# Editing a nanobody against a fungal DUF3253 protein

The surface this nanobody covered had several distinct parts: a mostly nonpolar N-terminal tail, a helix end displaying a phenylalanine and a histidine, and a helical patch rich in arginine, with aspartates nearby. It belonged to a DUF3253 domain-containing protein from Botryosphaeriales, and the sequence used may be just one domain of that protein.

Target sequence: MASVDPLRRRLDALLSARTYPKSICPSEVARALTAQDLAFHGAAHWRDLMPDIRARLWQMRVRGEVDILQRGEPIARHVALEDIKGPIRARRVKVAEGS

Starting nanobody: QVQLVESGGGLVQAGGSLRLSCAASGSIFNIYRMGWYRQAPGKERELVAAISSRGTTNYADSVKGRFTISRDNAKNTVYLQMNSLKPEDTAVYYCNFVTRKSPDDPDTYDQYWGKGTPVTVSS

Predicted starting complex, target first:
Amino acid sequence: MASVDPLRRRLDALLSARTYPKSICPSEVARALTAQDLAFHGAAHWRDLMPDIRARLWQMRVRGEVDILQRGEPIARHVALEDIKGPIRARRVKVAEGS
Amino acid sequence: QVQLVESGGGLVQAGGSLRLSCAASGSIFNIYRMGWYRQAPGKERELVAAISSRGTTNYADSVKGRFTISRDNAKNTVYLQMNSLKPEDTAVYYCNFVTRKSPDDPDTYDQYWGKGTPVTVSS
């Protein structure tokens, strides 16, 4: 039975705790990891996991789970991760409440 | 179906060395991390050393400079070289493998644990 790893658990927790339309930055996730979490991921320092966090946010965006933002605006959907320059933020995609 | 088999434990005098080995018996795929934990009687299990699939290592402070983790990916085997052993290293040592469900799934994992190999360090 597969379990969600510590990095994704922390990422989900922070995204869920941040009330829409507020966002998080990737470093908030990394700095929130415990020593046990870092050991699980084979990291010596929280900075070592910054590329992993960015990659996971990218995959979540591709799946429609989060928006990635720069300067308060969602990036265009066709923009590739390697083409993004400067700081990013992320937030859960707003859930439509139909009735 | 997958079992991890540890070997190399035993009784040793303080200052001595032991080399632990752990191999998977069965098919195991997508190994993300391998590691060693230990548990002394009445204590909680604690991380000793871990090595990622890319070779990044992490050690508990109590063993840095004395223990070395290494791996042989072709054999799905992890090793722990334990030098300058102290009585406080006495514990049952457990091997742990962490795997991904697929190469493309960075978020979920499975764990496998060995049965443990006792290490006793006498003064």

Every complex described here was modelled, so both the structures and the binding outcomes are predictions, not measurements. Residues are numbered sequentially along each chain, without an antibody numbering scheme.

At the start, the nanobody's CDR3 loop ran along the target's tail and reached its arginines, while CDR1 met the target's Phe40 and His41. In each round, a script edited the current lead, meaning the best design so far, and the variant was compared with it.

## Round 1: R100S

With R100S in CDR3, predicted affinity fell. The binder's Arg100 had formed a salt bridge with the target's Asp5, despite lying near the like-charged target Arg56. Serine is too short and uncharged to replace that bridge, which may be why the variant could not be placed reliably. The starting design remained the lead.

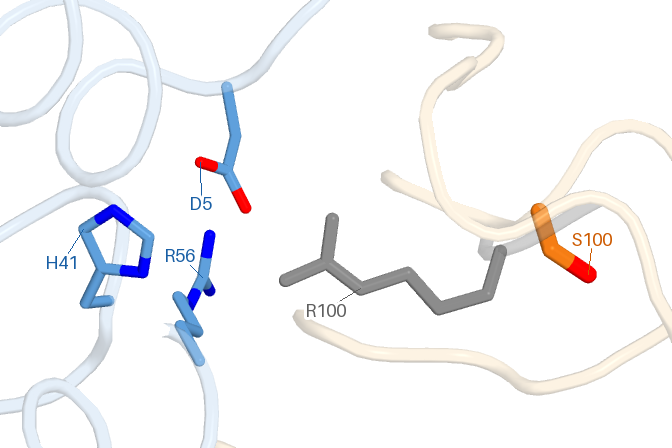
R100S overlaid on the earlier pose, with the old side chain in gray, the new one in orange and target residues Asp5, His41 and Arg56 in blue. Each close-up shows one of several predicted models, with close polar atoms joined by dashes; the discussion ignores those that don't recur across predictions.

## Round 2: Y32H

The CDR1 edit Y32H was predicted to bind worse and was dropped. The binder's Tyr32 had rested against the target's Phe40 and His41 and hydrogen-bonded to the latter. Histidine's smaller, more polar ring probably covers that patch less well, though the model settled on no clear binding mode.

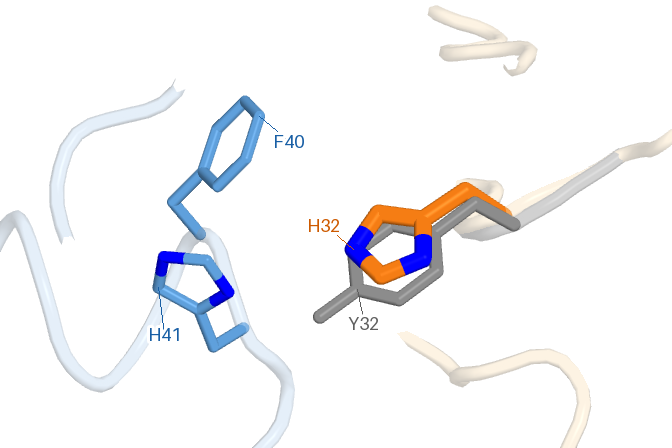
Y32H overlaid on the earlier pose, beside target Phe40 and His41.

## Round 3: Y32F, A50G and D110P

Together, Y32F, A50G and D110P ranked lower, and none was kept. In the lead, the binder's Ala50 in CDR2 grazed the target's Ala39, and its Asp110 in CDR3 hydrogen-bonded to the backbone of target Ala2. Glycine loosens a backbone and proline constrains one, but with no dependable complex, the loss could not be assigned to any one edit.

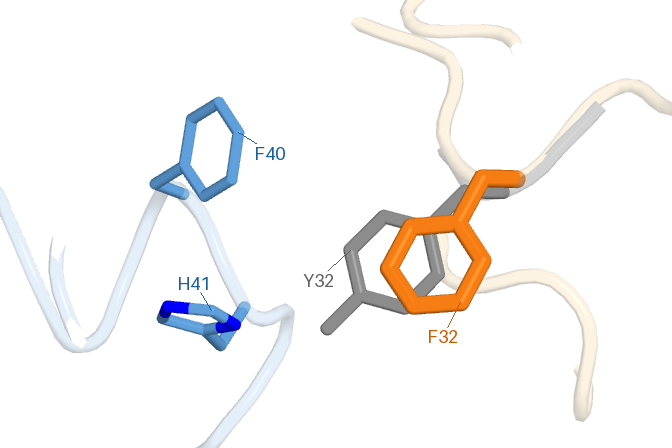
Y32F overlaid on the earlier pose, near target Phe40 and His41.

## Round 4: Y32F, S52T and D110Y

Combining Y32F, S52T and D110Y raised predicted affinity. The binder's Phe32 still lay against the target's Phe40 and His41, without the hydrogen bond. In CDR2, Thr52 brushed target His41 and Gly42, where serine had made no lasting contact. Tyr110 traded aspartate's hydrogen bond for packing against target Met1 and Ala2, and the binder's unedited Arg54 gained a salt bridge to target Asp52.

More nonpolar contact is a plausible explanation, although the credit belonged to the set. All three edits entered the current lead.

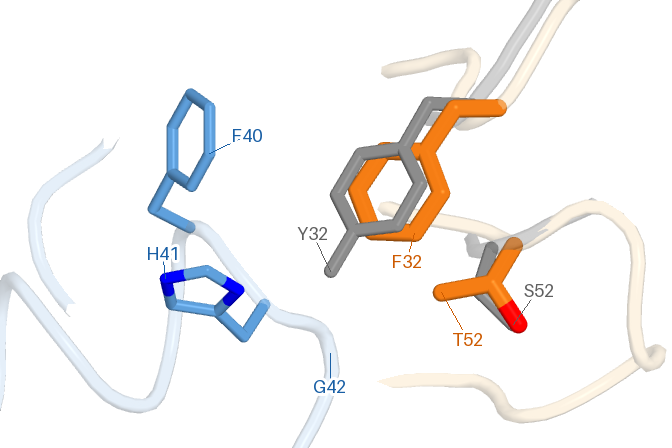
Y32F and S52T with target Phe40, His41 and Gly42.

## Round 5: P106T

P106T was computed to be unfavorable and was discarded. The binder's Pro106 in CDR3 had nestled against the target's Arg56 and Gln59. The variant's position was uncertain, but polar, branched threonine may be a poor match for the carbon-rich stems of those side chains.

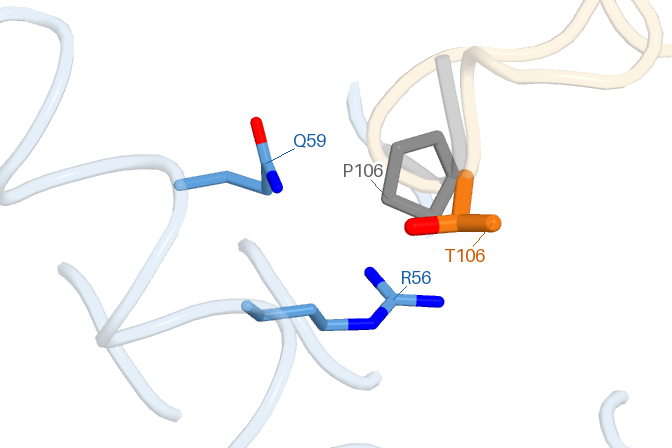
P106T beside target Arg56 and Gln59.

## Round 6: N58V, V98H and D107E

The variant carrying N58V, V98H and D107E was predicted to bind worse, so the lead stood. The binder's Asn58 had lightly touched target Ala39, and its Val98 had leaned on target Phe40. Its Asp107 had formed salt bridges with the target's Arg8, Arg56 and Arg63, plus a backbone hydrogen bond with Asp5. Either a longer acid there or a polar ring beside Phe40 could have disturbed the fit, but no trustworthy complex emerged and the edits were not separated.

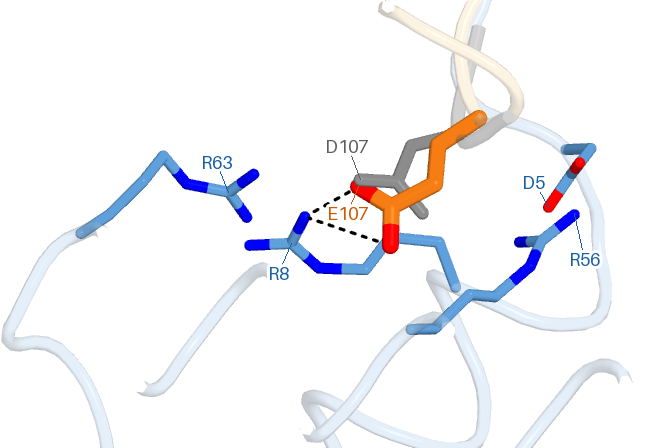
D107E among target Asp5, Arg8, Arg56 and Arg63.

## Round 7: D107L

Predicted affinity fell sharply with D107L, which was rejected. Leucine is close to aspartate in shape but offers the target's arginines no negative charge. The model found no convincing placement, consistent with those salt bridges anchoring CDR3.

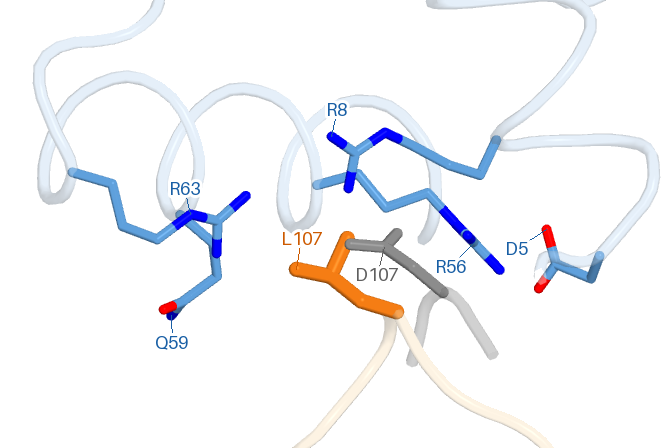
D107L with target Asp5, Arg8, Arg56, Gln59 and Arg63.

## Round 8: D104E

D104E left the ranking essentially unchanged. The binder's Asp104 in CDR3 had only skimmed the target's Gln59, and glutamate made no persistent contact, so little seemed to be at stake. The lead kept aspartate.

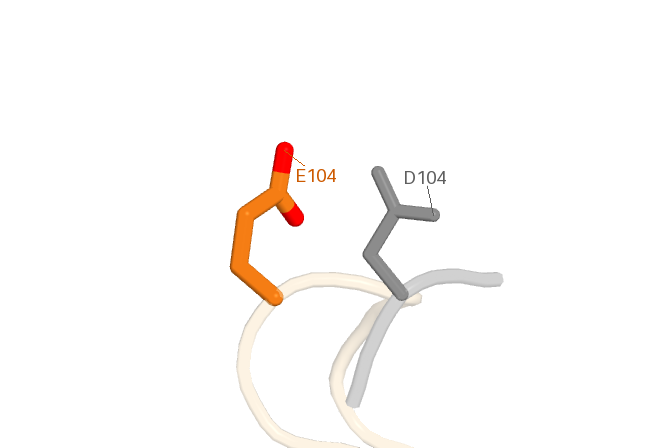
D104E, with no target residue close enough to be drawn.

## Round 9: R100F

R100F ranked far lower and was set aside. Phenylalanine supplied bulk but could not pair with the target's Asp5, and the binding mode was unresolved. Since both a small polar residue and a large nonpolar one had lost ground, the binder probably needed arginine's charge and reach here.

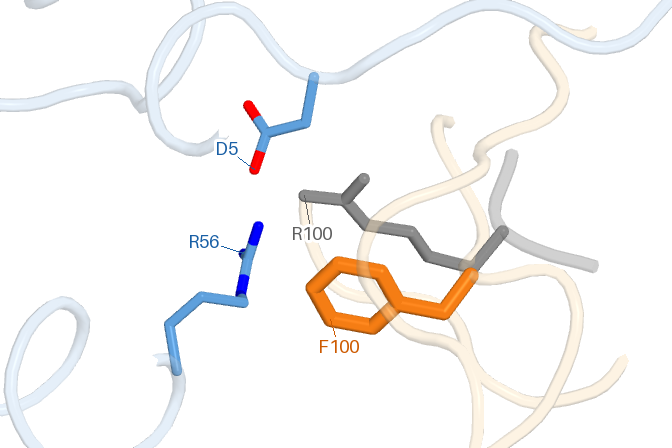
R100F near target Asp5 and Arg56.

## Round 10: T108D

The CDR3 edit T108D was computed to be strongly unfavorable. The binder's Thr108 had sat against the target's Ser3, and the variant could not be docked with any certainty. A charge is costly to strip of water, and the largely nonpolar tail likely offered nothing in return. Threonine stayed.

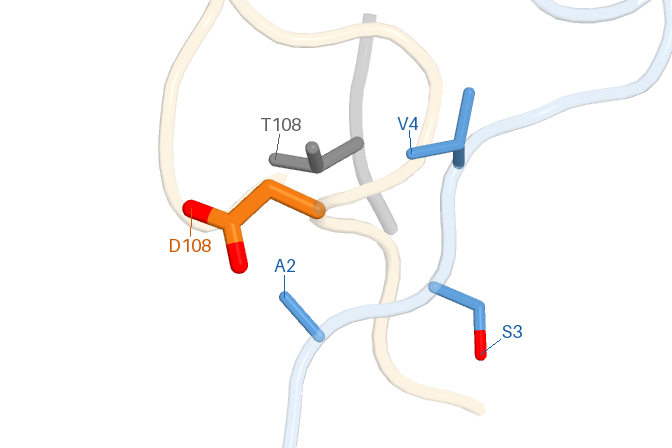
T108D overlaid on the earlier pose, alongside target Ala2, Ser3 and Val4.

## Round 11: F32Q, R33K and Y110R

With F32Q, R33K and Y110R, the nanobody was predicted to bind much worse, and none was retained. The binder's Phe32 and Arg33 had both contacted target Phe40, while its Tyr110 covered target Met1 and Ala2. Each edit removed a broad, flat group suited to packing, but the model gave no reliable complex and the individual costs remained unknown.

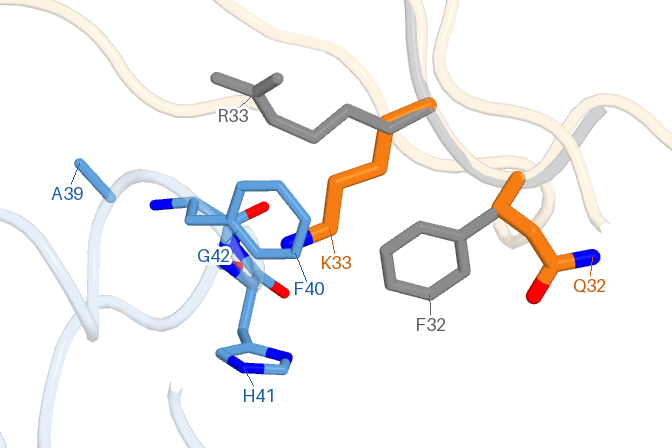
R33K and F32Q overlaid on the earlier pose, by target Ala39, Phe40, His41 and Gly42.

## Round 12: T108L

Predicted affinity rose with T108L. Where threonine had touched the target's Ser3, leucine settled against its Val4, a natural hydrophobic partner. The gain came even though the binder's Asp107 now lay close to the like-charged target Asp5. Read alongside T108D, this suggested a preference for a nonpolar side chain, and Leu108 joined the current lead.

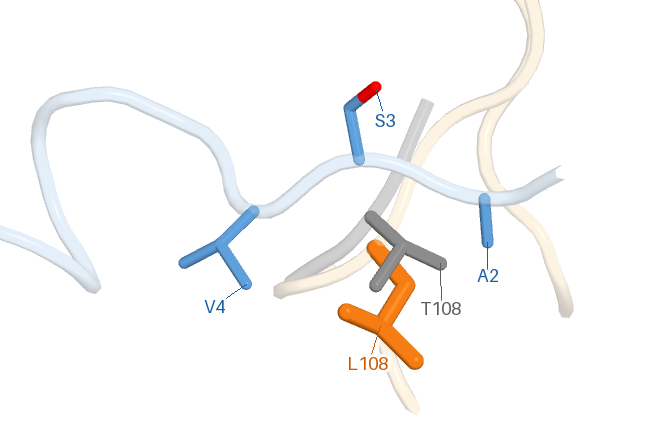
T108L alongside target Ala2, Ser3 and Val4.

## Round 13: F32L

F32L ranked far below the lead and was not adopted. Leucine is hydrophobic, but it lacks the flat face that the binder's Phe32 had presented to target Phe40 and His41, and the variant had no well-defined placement. Given the earlier histidine result, the site appeared to prefer a six-membered aromatic ring.

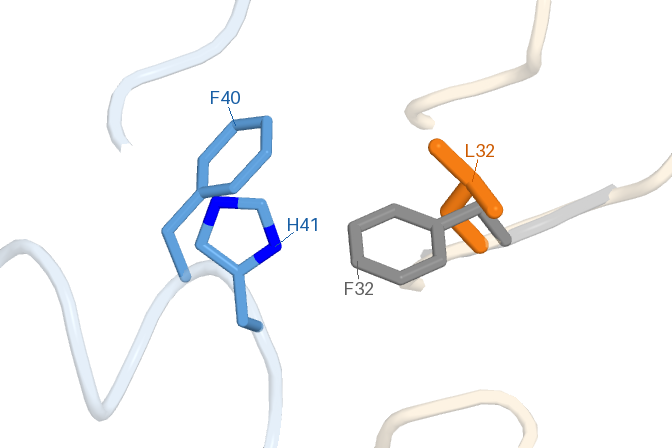
F32L beside target Phe40 and His41.

## Round 14: P106L

P106L was computed to be favorable and became part of the current lead. Leucine kept proline's contacts with the target's Arg56 and Gln59, reached its Ala55 as well, and made a backbone hydrogen bond to Arg56. Nearby, the binder's Asp107 lost its salt bridge to target Arg56 but also its close approach to target Asp5. Threonine's earlier loss therefore seemed to reflect its polarity or shape more than a need for proline's rigidity.

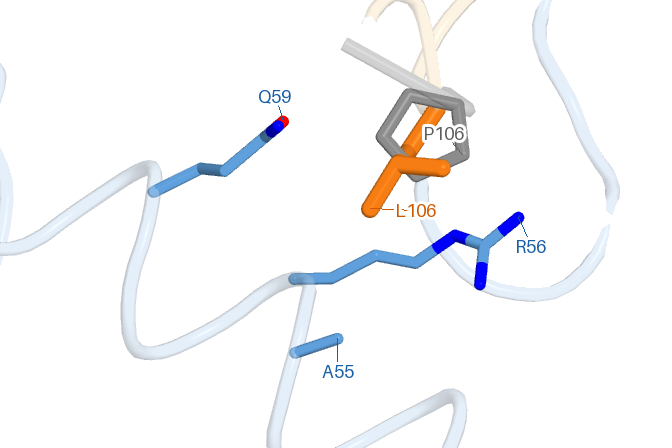
P106L with target Ala55, Arg56 and Gln59.

## Round 15: F32Y, T52S and V98Y

Making F32Y, T52S and V98Y together lowered predicted affinity steeply, and the lead was unchanged. Both new tyrosines still contacted the target's Phe40, while Ser52 gave up threonine's packing against target Gly42 and merely grazed His41. The binder's Arg33 gained a hydrogen bond to the backbone of target Phe40, and its Leu106 switched its backbone hydrogen bond from target Arg56 to Gln59. Crowding by Tyr98 was possible, but these modest shifts did not explain so large a drop.

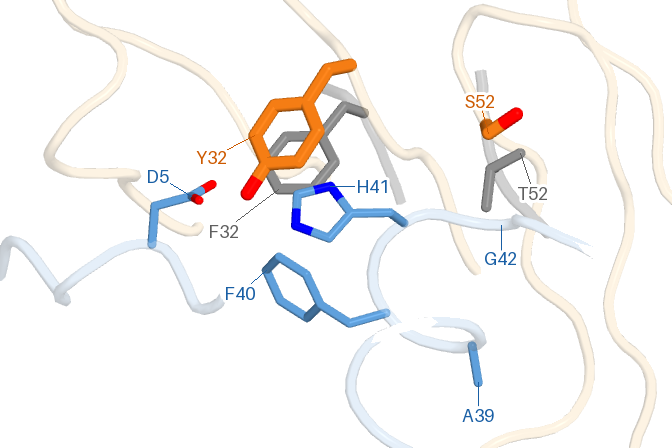
F32Y and T52S with target Asp5, Ala39, Phe40, His41 and Gly42.

## Round 16: Y110Q

Y110Q was predicted to bind far worse, so tyrosine stayed. Glutamine still touched the target's Ala2 but lost Met1. Methionine packs well against aromatic rings, and this single edit suggested that the binder's Tyr110 mattered in its own right.

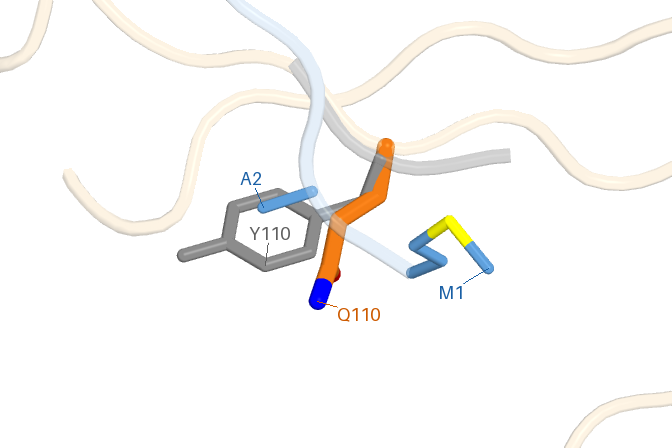
Y110Q next to target Met1 and Ala2.

## Round 17: R54L, D107R and Y110I

The set R54L, D107R and Y110I ranked much lower and was abandoned. It removed the binder's partner for target Asp52, put a positive charge where target Arg8 and Arg63 had met an acid, and took the ring away from target Met1. The charge reversal was a likely contributor given D107L, but it was not isolated, and the complex could not be modelled with confidence.

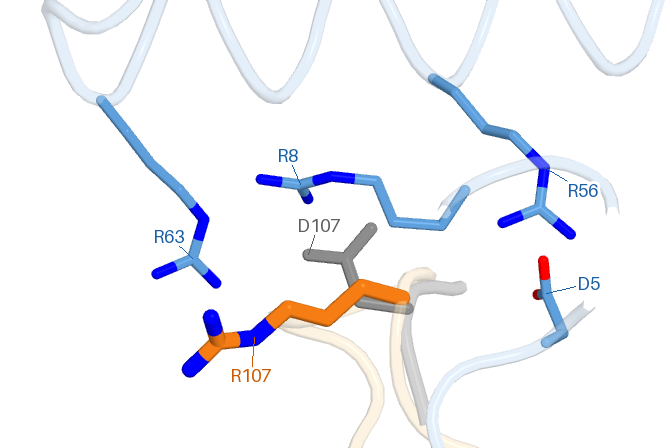
D107R among target Asp5, Arg8, Arg56 and Arg63.

## Round 18: D104E

On the current lead, D104E made no appreciable difference to predicted affinity. The binder's Asp104 had by now formed a backbone hydrogen bond to target Gln59, which glutamate only brushed. Meanwhile, the binder's Arg54 gained a hydrogen bond to the backbone of target His41. The position seemed to tolerate either acid, and the edit was not kept.

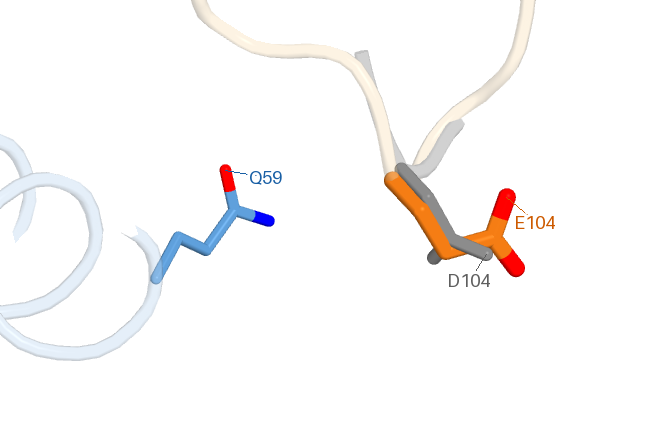
D104E near target Gln59.

## The final design

The best design was the one from round 14, carrying Y32F, S52T, P106L, T108L and D110Y. It ranked far higher than the starting nanobody, although its predicted interface was only moderately confident.

Final nanobody: QVQLVESGGGLVQAGGSLRLSCAASGSIFNIFRMGWYRQAPGKERELVAAITSRGTTNYADSVKGRFTISRDNAKNTVYLQMNSLKPEDTAVYYCNFVTRKSPDDLDLYYQYWGKGTPVTVSS

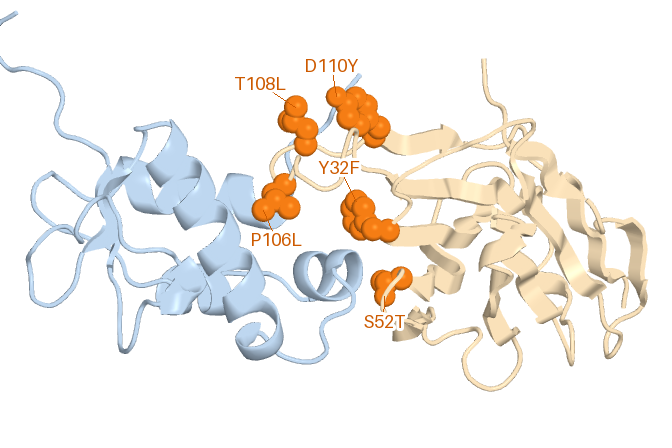
The whole final complex, with the target in pale blue, the binder in pale orange and the side chains that differ from the start as orange spheres.

## What this target wants

The predictions favor a CDR3 that combines matched charges with nonpolar packing. On the charged side, that means the binder's Asp107 facing target Arg8 and Arg63, and its Arg100 facing target Asp5. For packing, they favor leucine at binder position 106 against target Ala55, Arg56 and Gln59, leucine at 108 against target Ala2 and Val4, and tyrosine at 110 over target Met1. The binder's Tyr109, never edited, also lay along the tail and hydrogen-bonded backbone to backbone with target Ser3.

Around the target's Phe40, the predictions favor a phenylalanine-like ring at binder position 32. The binder's Arg33 and Val98 supported that patch, while its Thr52 met target Gly42 and its Arg54 paired with target Asp52, but these were changed only in combinations, so their individual value is less certain.

The computed results argue against removing the charge at binder positions 100 or 107, placing an acid at 108, using threonine at 106, swapping the ring at 32 for leucine or histidine, or swapping the ring at 110 for glutamine.